Designing a minibinder for a Bacteroides HD domain protein

Greasy side chains and charged ones ask different things of a partner. The first need a close fit that keeps water out, while the second are comfortable in water and need compensation for giving any of it up. Our site, a largely helical surface on an HD domain-containing protein from Bacteroides, has both kinds side by side, and a 75-residue minibinder has to accommodate them together.

Target sequence: MVMQELASLDIEAIKQFALKDWELGETHGLPHWQRVERNGIILATSEVNITVVRLFAYLHDKCRIDNGYDVEHGKRAAIMINGIRHTLLKELTDNELELLSKACELHTTTLRTGNSTIDTCFDADRLDLERVGIIPYPNKMATVKGEYYAKNLGEFYDLAALITME

Starting binder: QEKALFDFFSEELIEYLAKKLLKFRRSVSSSSSSSGQSGSSSSRRTREIFAKVLSKMNDKQKKFFEKALKALKPV

A model of the two together, with the target as the first chain:
């Protein structure tokens, strides 16, 4: 198993790109993206591409038009990702790009894919549902860890507090 | 496999926890020297949460955590 360092990919540049022209506030904005990244770090297993999970956090909602039921924003995010493939995302492998694009495209419509990286992206997002008053139900999770934490939210929040502690 | 979660502490998560523990220790040390109110309830709660989380690691994960702490110390 080869450990990949994130030093060659500039996550801060991706954060700044996601923030550029963002006008939809905090519900689907930076505080949400940061919690999705935190959740993905908690959920990842050794089989998960953590680079893709962290990028998903900042990019999955970038192409929203509003804070409502915007069913097409995942598809728009996938189009955008292909558009920045050779600039901001040039250091991704082709497989990493494919996983990121599919995770963003499908996150609005698909419960589970069977791919551990994509499904971890989905559950990282779902475990932030309480920000909009929705309980993250265990039977809506795509991963074993996501289901476990949805059943054990107190334990999840303890771990999340340590990760976000300043 | 009711204990599968304990086997799923990733190296990235363990490294994050190590960074946060070191930061917490510096914060408590600094706060104690400047404040008259030592042993605050928030510091005790944070310490208890760390202990609870670390107790769920298996032996291999604990050894990786110790290595991560060593790697994060200044030269």

Every structure here is computed, and every gain, loss or tie is an estimate rather than a measurement.

At the start, the binder's second helix lays Leu13, Tyr16 and Leu17 across a hydrophobic patch formed by target Ile41, Ile42, Leu159, Leu162 and Ile163. Its third helix brings Ile49, Phe50 and Val53 against target Leu162, while Lys52 and Lys56 pair with target Asp158 and Glu155. In a loop, binder Phe8 meets target Lys145. A script chooses the mutations and applies them to the parent sequence, meaning the best design so far, against which each result is judged.

Design 1. With p.Leu13Phe + p.Phe50Gly, computed binding goes down sharply, and the parent sequence stays. Binder Leu13 normally rests on target Ile42 and Ile163, and binder Phe50 on target Leu162 and Met165. The model cannot place the mutant reliably, so there are no new contacts to inspect. A phenyl ring may crowd the first site, while glycine empties the second and tends to destabilize helices. Either could be responsible.

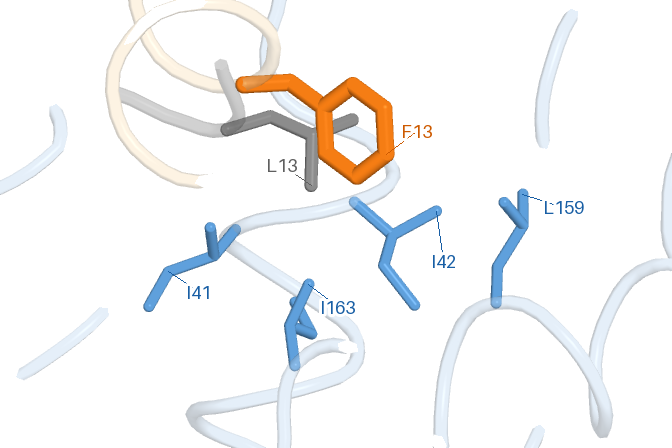
The p.Leu13Phe site with target Ile41, Ile42, Leu159 and Ile163, showing the old side chain in gray, the new one in orange and target residues in blue. Only one of the repeated predictions is pictured each time, with dashes for its possible hydrogen bonds; some don't hold up in repeat predictions, and the text doesn't count them.

Design 2. The pair p.Leu17Val + p.Phe50Trp underperforms in silico and is dropped. Binder Leu17 sits against target Leu159, Leu162 and Ile163, whereas the shorter valine only grazes Leu159 and Ile163. Trp50 keeps the phenylalanine's partners, target Leu162 and Met165. Elsewhere, binder Tyr16 loses its packing on target Ile163, and binder Lys20 its packing on target Met165. The second helix seems less well seated, perhaps because valine falls short or because tryptophan props it away.

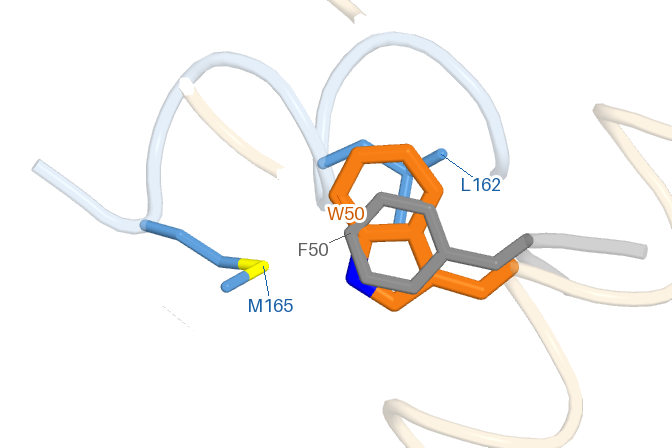
A close view of p.Phe50Trp with target Leu162 and Met165.

Design 3. A binder carrying p.Phe8Leu + p.Lys56Arg is more likely to bind, by the model, and becomes the parent sequence. Binder Leu8 keeps the backbone hydrogen bond and packing with target Lys145 and adds contacts with target Tyr148 and Tyr149. Arg56 preserves the salt bridge to target Glu155, packs against that residue and hydrogen-bonds to Tyr148. Leucine may nestle beside the tyrosines more easily than a rigid ring, and arginine offers more hydrogen-bond donors than lysine. Both sites gain contacts, so the credit cannot be divided.

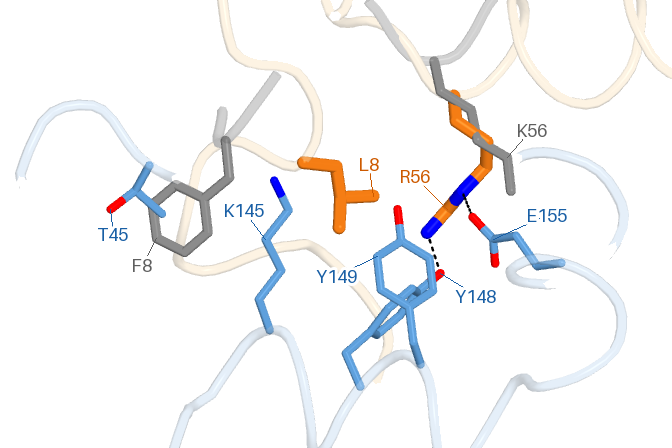
The mutations p.Phe8Leu + p.Lys56Arg among target Thr45, Lys145, Tyr148, Tyr149 and Glu155.

Design 4. Computed binding holds about level with p.Phe6Ile + p.Glu15Tyr, and neither is kept. In the binder's first helix, Phe6 has no lasting contact with the target, while Ile6 reaches target Val144 and Tyr148. Position 15 stays out of contact as either residue. An added hydrophobic contact does not automatically improve the prediction.

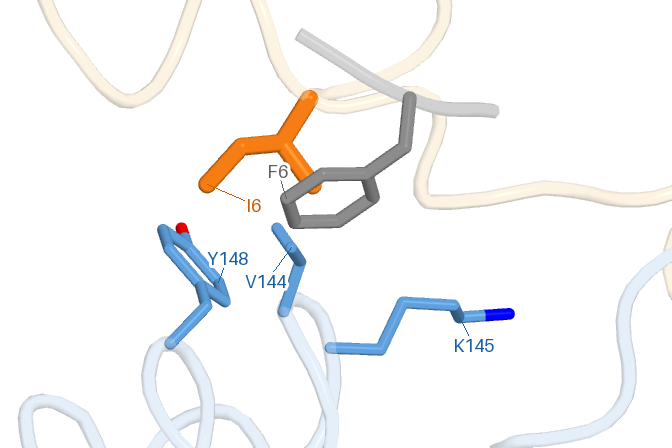
Position 6 of the binder, with p.Phe6Ile shown beside target Val144, Lys145 and Tyr148.

Design 5. The combination p.Gln1Ser + p.Lys52Arg is expected to help, and both mutations are carried forward. Neither residue at position 1 engages the target. Binder Arg52 forms a salt bridge with target Asp158, as the lysine did, and now binder Val53 packs on Asp158 and Arg56 forms a second bridge to it. Arginine's broad, flat charged group may help settle the third helix over this acidic spot. That makes position 52 the more plausible contributor, although it is not tested alone.

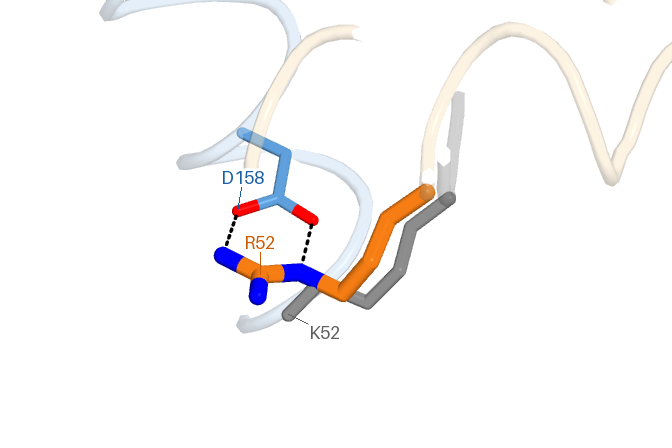
Target Asp158 beside the binder's p.Lys52Arg mutation.

Design 6. The triple p.Glu12Arg + p.Tyr16Ile + p.Leu54Ile outperforms the parent sequence in silico and replaces it. Binder Glu12, which began with a salt bridge to target Arg54, by now only brushes target Ile50. Arg12 packs against that isoleucine, presumably using the hydrocarbon stretch of its side chain. Ile16 covers target Ile163 as the tyrosine did, and binder position 54 has no stable target contact before or after. These modest differences do not establish which mutation matters.

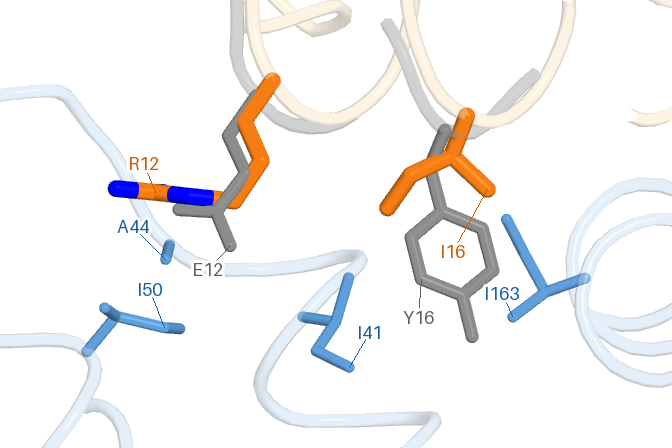
A view of p.Glu12Arg + p.Tyr16Ile with target Ile41, Ala44, Ile50 and Ile163.

Design 7. Introducing p.Phe24Leu + p.Phe50Tyr is expected to hurt, so the parent sequence stands. Both binder phenylalanines pack against target Met165. Leu24 no longer holds any target contact, and Tyr50 keeps only target Leu162. Methionine's polarizable sulfur associates well with aromatic rings, and losing both ring contacts is a reasonable explanation. Tyrosine is aromatic too, but its hydroxyl may force a different orientation.

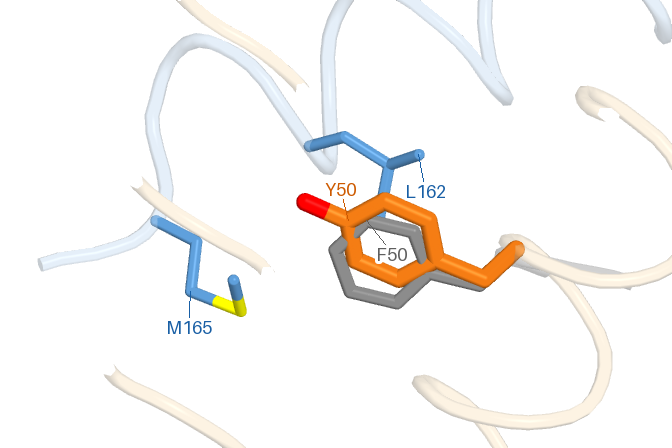
The p.Phe50Tyr mutation next to target Leu162 and Met165.

Design 8. With p.Glu2Leu + p.Leu5Lys, the binder performs much like the parent sequence in silico, and the pair is set aside. Both positions lie in the binder's first helix and make no persistent target contact in either version. That probably explains why charge and hydrophobicity can trade places here.

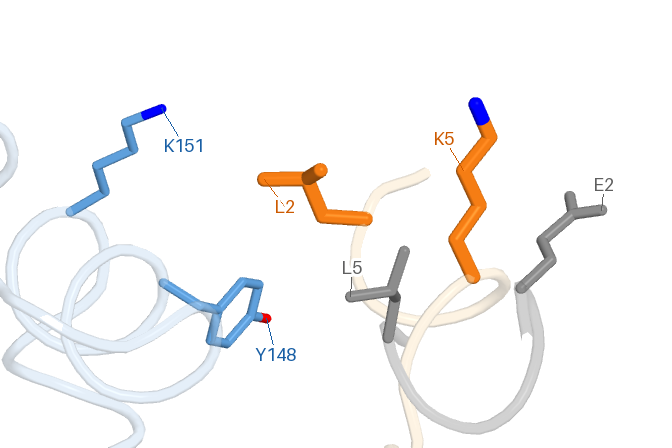
The p.Glu2Leu + p.Leu5Lys sites near target Tyr148 and Lys151, with the old binder superimposed on the new pose.

Design 9. Little difference is expected from p.Asp7Glu + p.Ser32Gly, and the parent sequence is retained. Binder Asp7 only skims target Lys145. Glu7 makes a backbone hydrogen bond to it and packs on target Thr45, but also brings its negative charge close to target Glu47. The gains and the repulsion may cancel. Binder position 32 stays clear of the target.

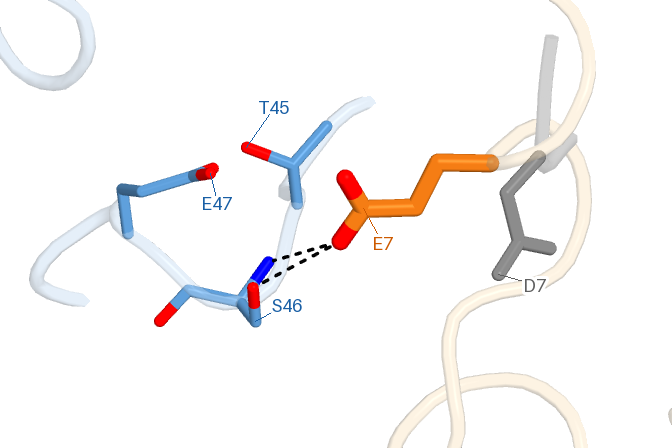
A close view of p.Asp7Glu with target Thr45, Ser46 and Glu47.

Design 10. The mutations p.Leu22Val + p.Asp59Pro leave computed binding essentially unchanged and are not adopted. Neither binder position, in the second and fourth helices respectively, holds a target contact before or after. Proline often disrupts helices, but this one brings no evident penalty.

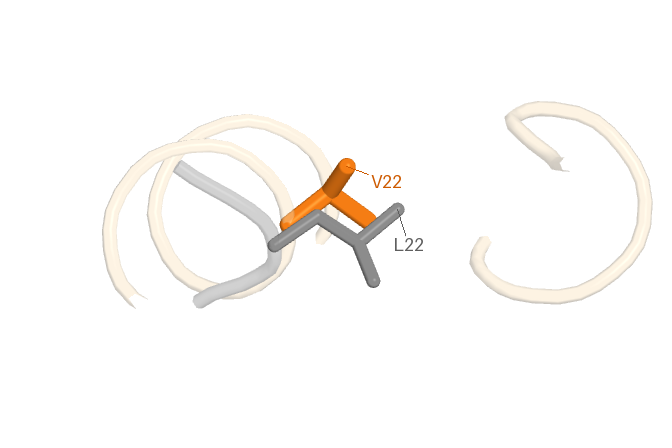
The p.Leu22Val site, with no target residue close enough to draw.

Design 11. A binder with p.Glu2Leu + p.Lys19Glu + p.Asp59Pro is about as likely to bind as the parent sequence, by the model, and is not kept. All three positions remain out of contact, including the charge reversal at 19. Elsewhere, binder Arg12 comes close to the like-charged target Arg54, without an apparent overall cost.

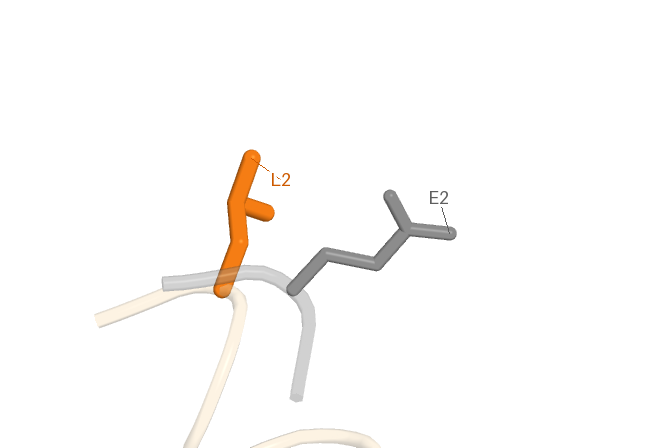
The binder around p.Glu2Leu, where no target residue is near enough to appear.

Design 12. Computed binding goes down with p.Asp7Asn + p.Leu8Pro + p.Ile49Ala, and all three are discarded. Binder Asn7 touches target Lys145 as lightly as the aspartate does. Pro8 keeps the backbone hydrogen bond to Lys145 but gives up leucine's packing on target Lys145, Tyr148 and Tyr149. Ala49 retains target Leu162 and loses Asp158. Binder Leu13 also loses its packing on target Ile163, and binder Lys20 its hydrogen bond to that residue's backbone. Trimming two contact side chains probably loosens the wider interface.

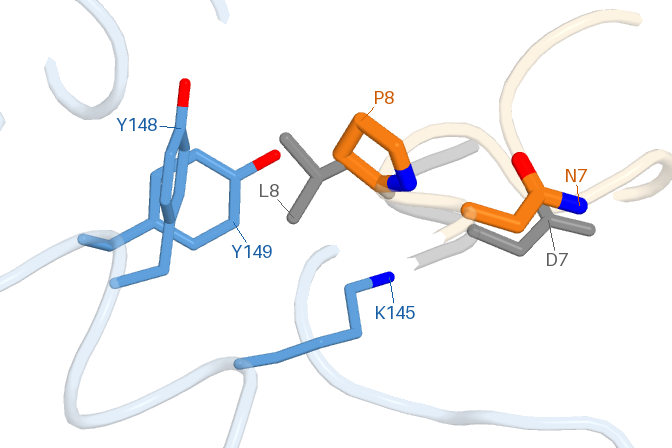
The mutations p.Asp7Asn + p.Leu8Pro alongside target Lys145, Tyr148 and Tyr149.

Design 13. The model rates p.Leu5Lys + p.Ile14Leu as roughly neutral, leaving the parent sequence in place. Neither binder position has a consistent target contact before or after. Position 14 lies right beside the interface residue Leu13, but successive side chains in a helix point about 100 degrees apart, so neighbors can have very different jobs.

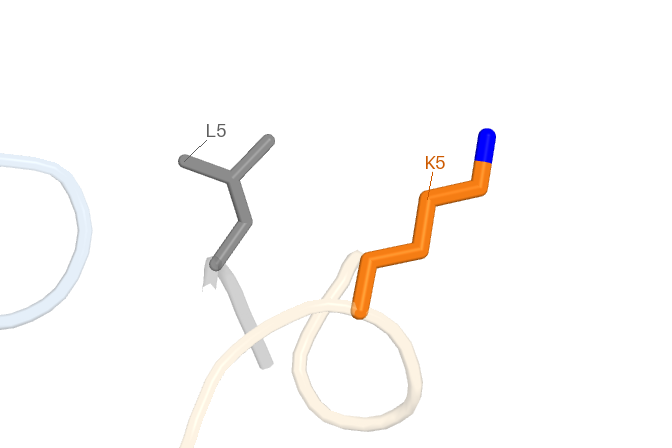
The p.Leu5Lys site with the old binder overlaid on the new pose and no target residue within drawing range.

Design 14. Combining p.Asp7Glu + p.Leu8Phe + p.Thr46Phe makes the binder less likely to bind, by the model, and nothing is carried forward. This time binder Glu7 only brushes target Thr45 and Lys145. Phe8 keeps target Lys145 and Tyr148 but loses Tyr149. Phe46 packs on target Leu162 and Met165, which the threonine hardly reaches, yet binder Leu13 and Ile16 lose their packing on target Ile163, and binder Lys20 on Met165. Since Glu7 is tolerated in design 9, suspicion falls on the two rings, either of which might displace the second helix.

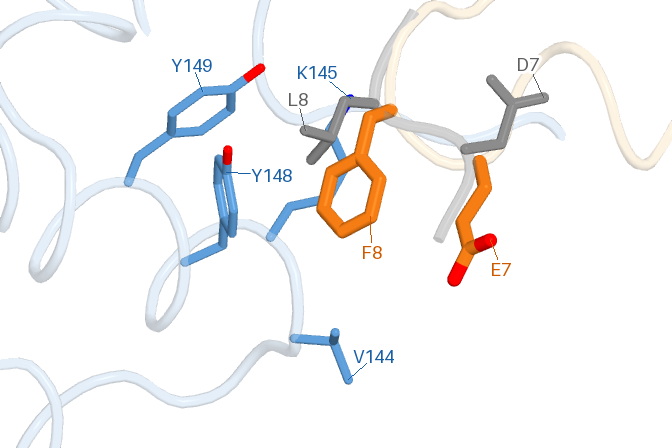
A view of p.Asp7Glu + p.Leu8Phe with target Val144, Lys145, Tyr148 and Tyr149.

Design 15. The pair p.Phe50Val + p.Arg56His underperforms by a wide margin in silico and is rejected. Binder Val50 loses phenylalanine's hold on target Leu162 and Met165. His56, shorter than arginine and mostly uncharged at neutral pH, forfeits the salt bridges to target Glu155 and Asp158 and only grazes Tyr148. The binder shifts, and its Leu17, Lys20 and Lys23 lose contacts with target Leu159, Met165 and Glu166, respectively. The third helix seems to have lost its hydrophobic and electrostatic anchors at once.

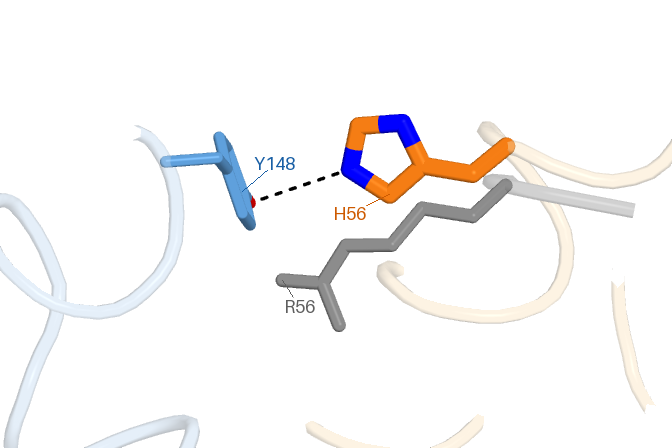
The p.Arg56His mutation near target Tyr148, with the old binder superimposed on the new pose.

Design 16. Computed binding scarcely moves with p.Phe9Leu + p.Ser27Lys, so the parent sequence remains. Binder Leu9 packs on target Leu159, which the phenylalanine only skims. Lys27 lightly touches target Glu166, where serine has no contact, and binder Leu8 gains a backbone hydrogen bond to target Tyr149. The contacts look favorable and do not explain the tie.

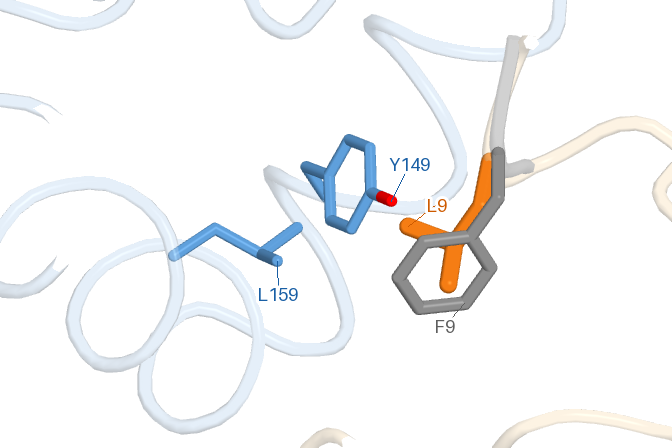
The p.Phe9Leu mutation with target Tyr149 and Leu159.

The best binder overall is design 6, which accumulates p.Gln1Ser + p.Phe8Leu + p.Glu12Arg + p.Tyr16Ile + p.Lys52Arg + p.Leu54Ile + p.Lys56Arg. It far outperforms the starting sequence in silico, and the model is confident about its interface.

Final binder: SEKALFDLFSERLIEILAKKLLKFRRSVSSSSSSSGQSGSSSSRRTREIFARVISRMNDKQKKFFEKALKALKPV

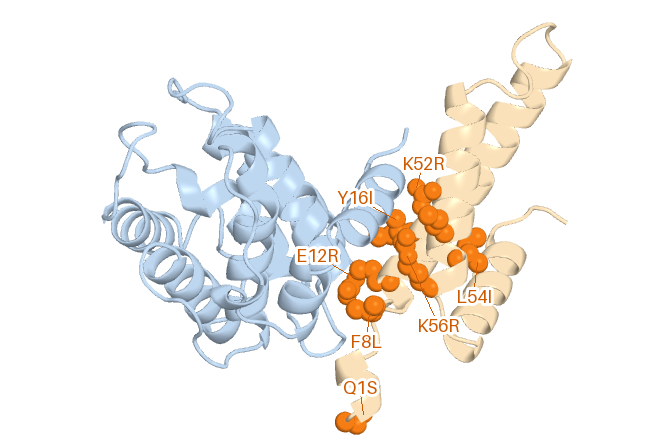
The whole final complex, with the target in pale blue, the binder in pale orange and side chains that differ from the start as orange spheres.

What does this target want? Because the mutations come in groups, preferences at single positions are inferences. The predictions favor aliphatic side chains over the hydrophobic patch: binder Leu13, Ile16, Leu17, Ile49 and Val53 together cover target Ile42, Leu159, Leu162 and Ile163. They favor phenylalanine at binder positions 24 and 50, against target Met165, and every design that replaces Phe50, with something larger or smaller, fares worse.

Around that core, the predictions favor leucine at binder position 8, beside target Lys145, Tyr148 and Tyr149, and arginines at 52 and 56, facing target Asp158 and Glu155. Binder Arg12 rests on target Ile50, while Lys20 and Lys23 hydrogen-bond to the backbone near the target's C-terminus. The changes to avoid, by the model, are shortening core side chains, crowding extra rings into the interface and removing positive charge opposite the acidic pair. Positions without target contacts, such as 2, 5, 19, 22 and 59, tolerate the substitutions tried but bring no predicted gain.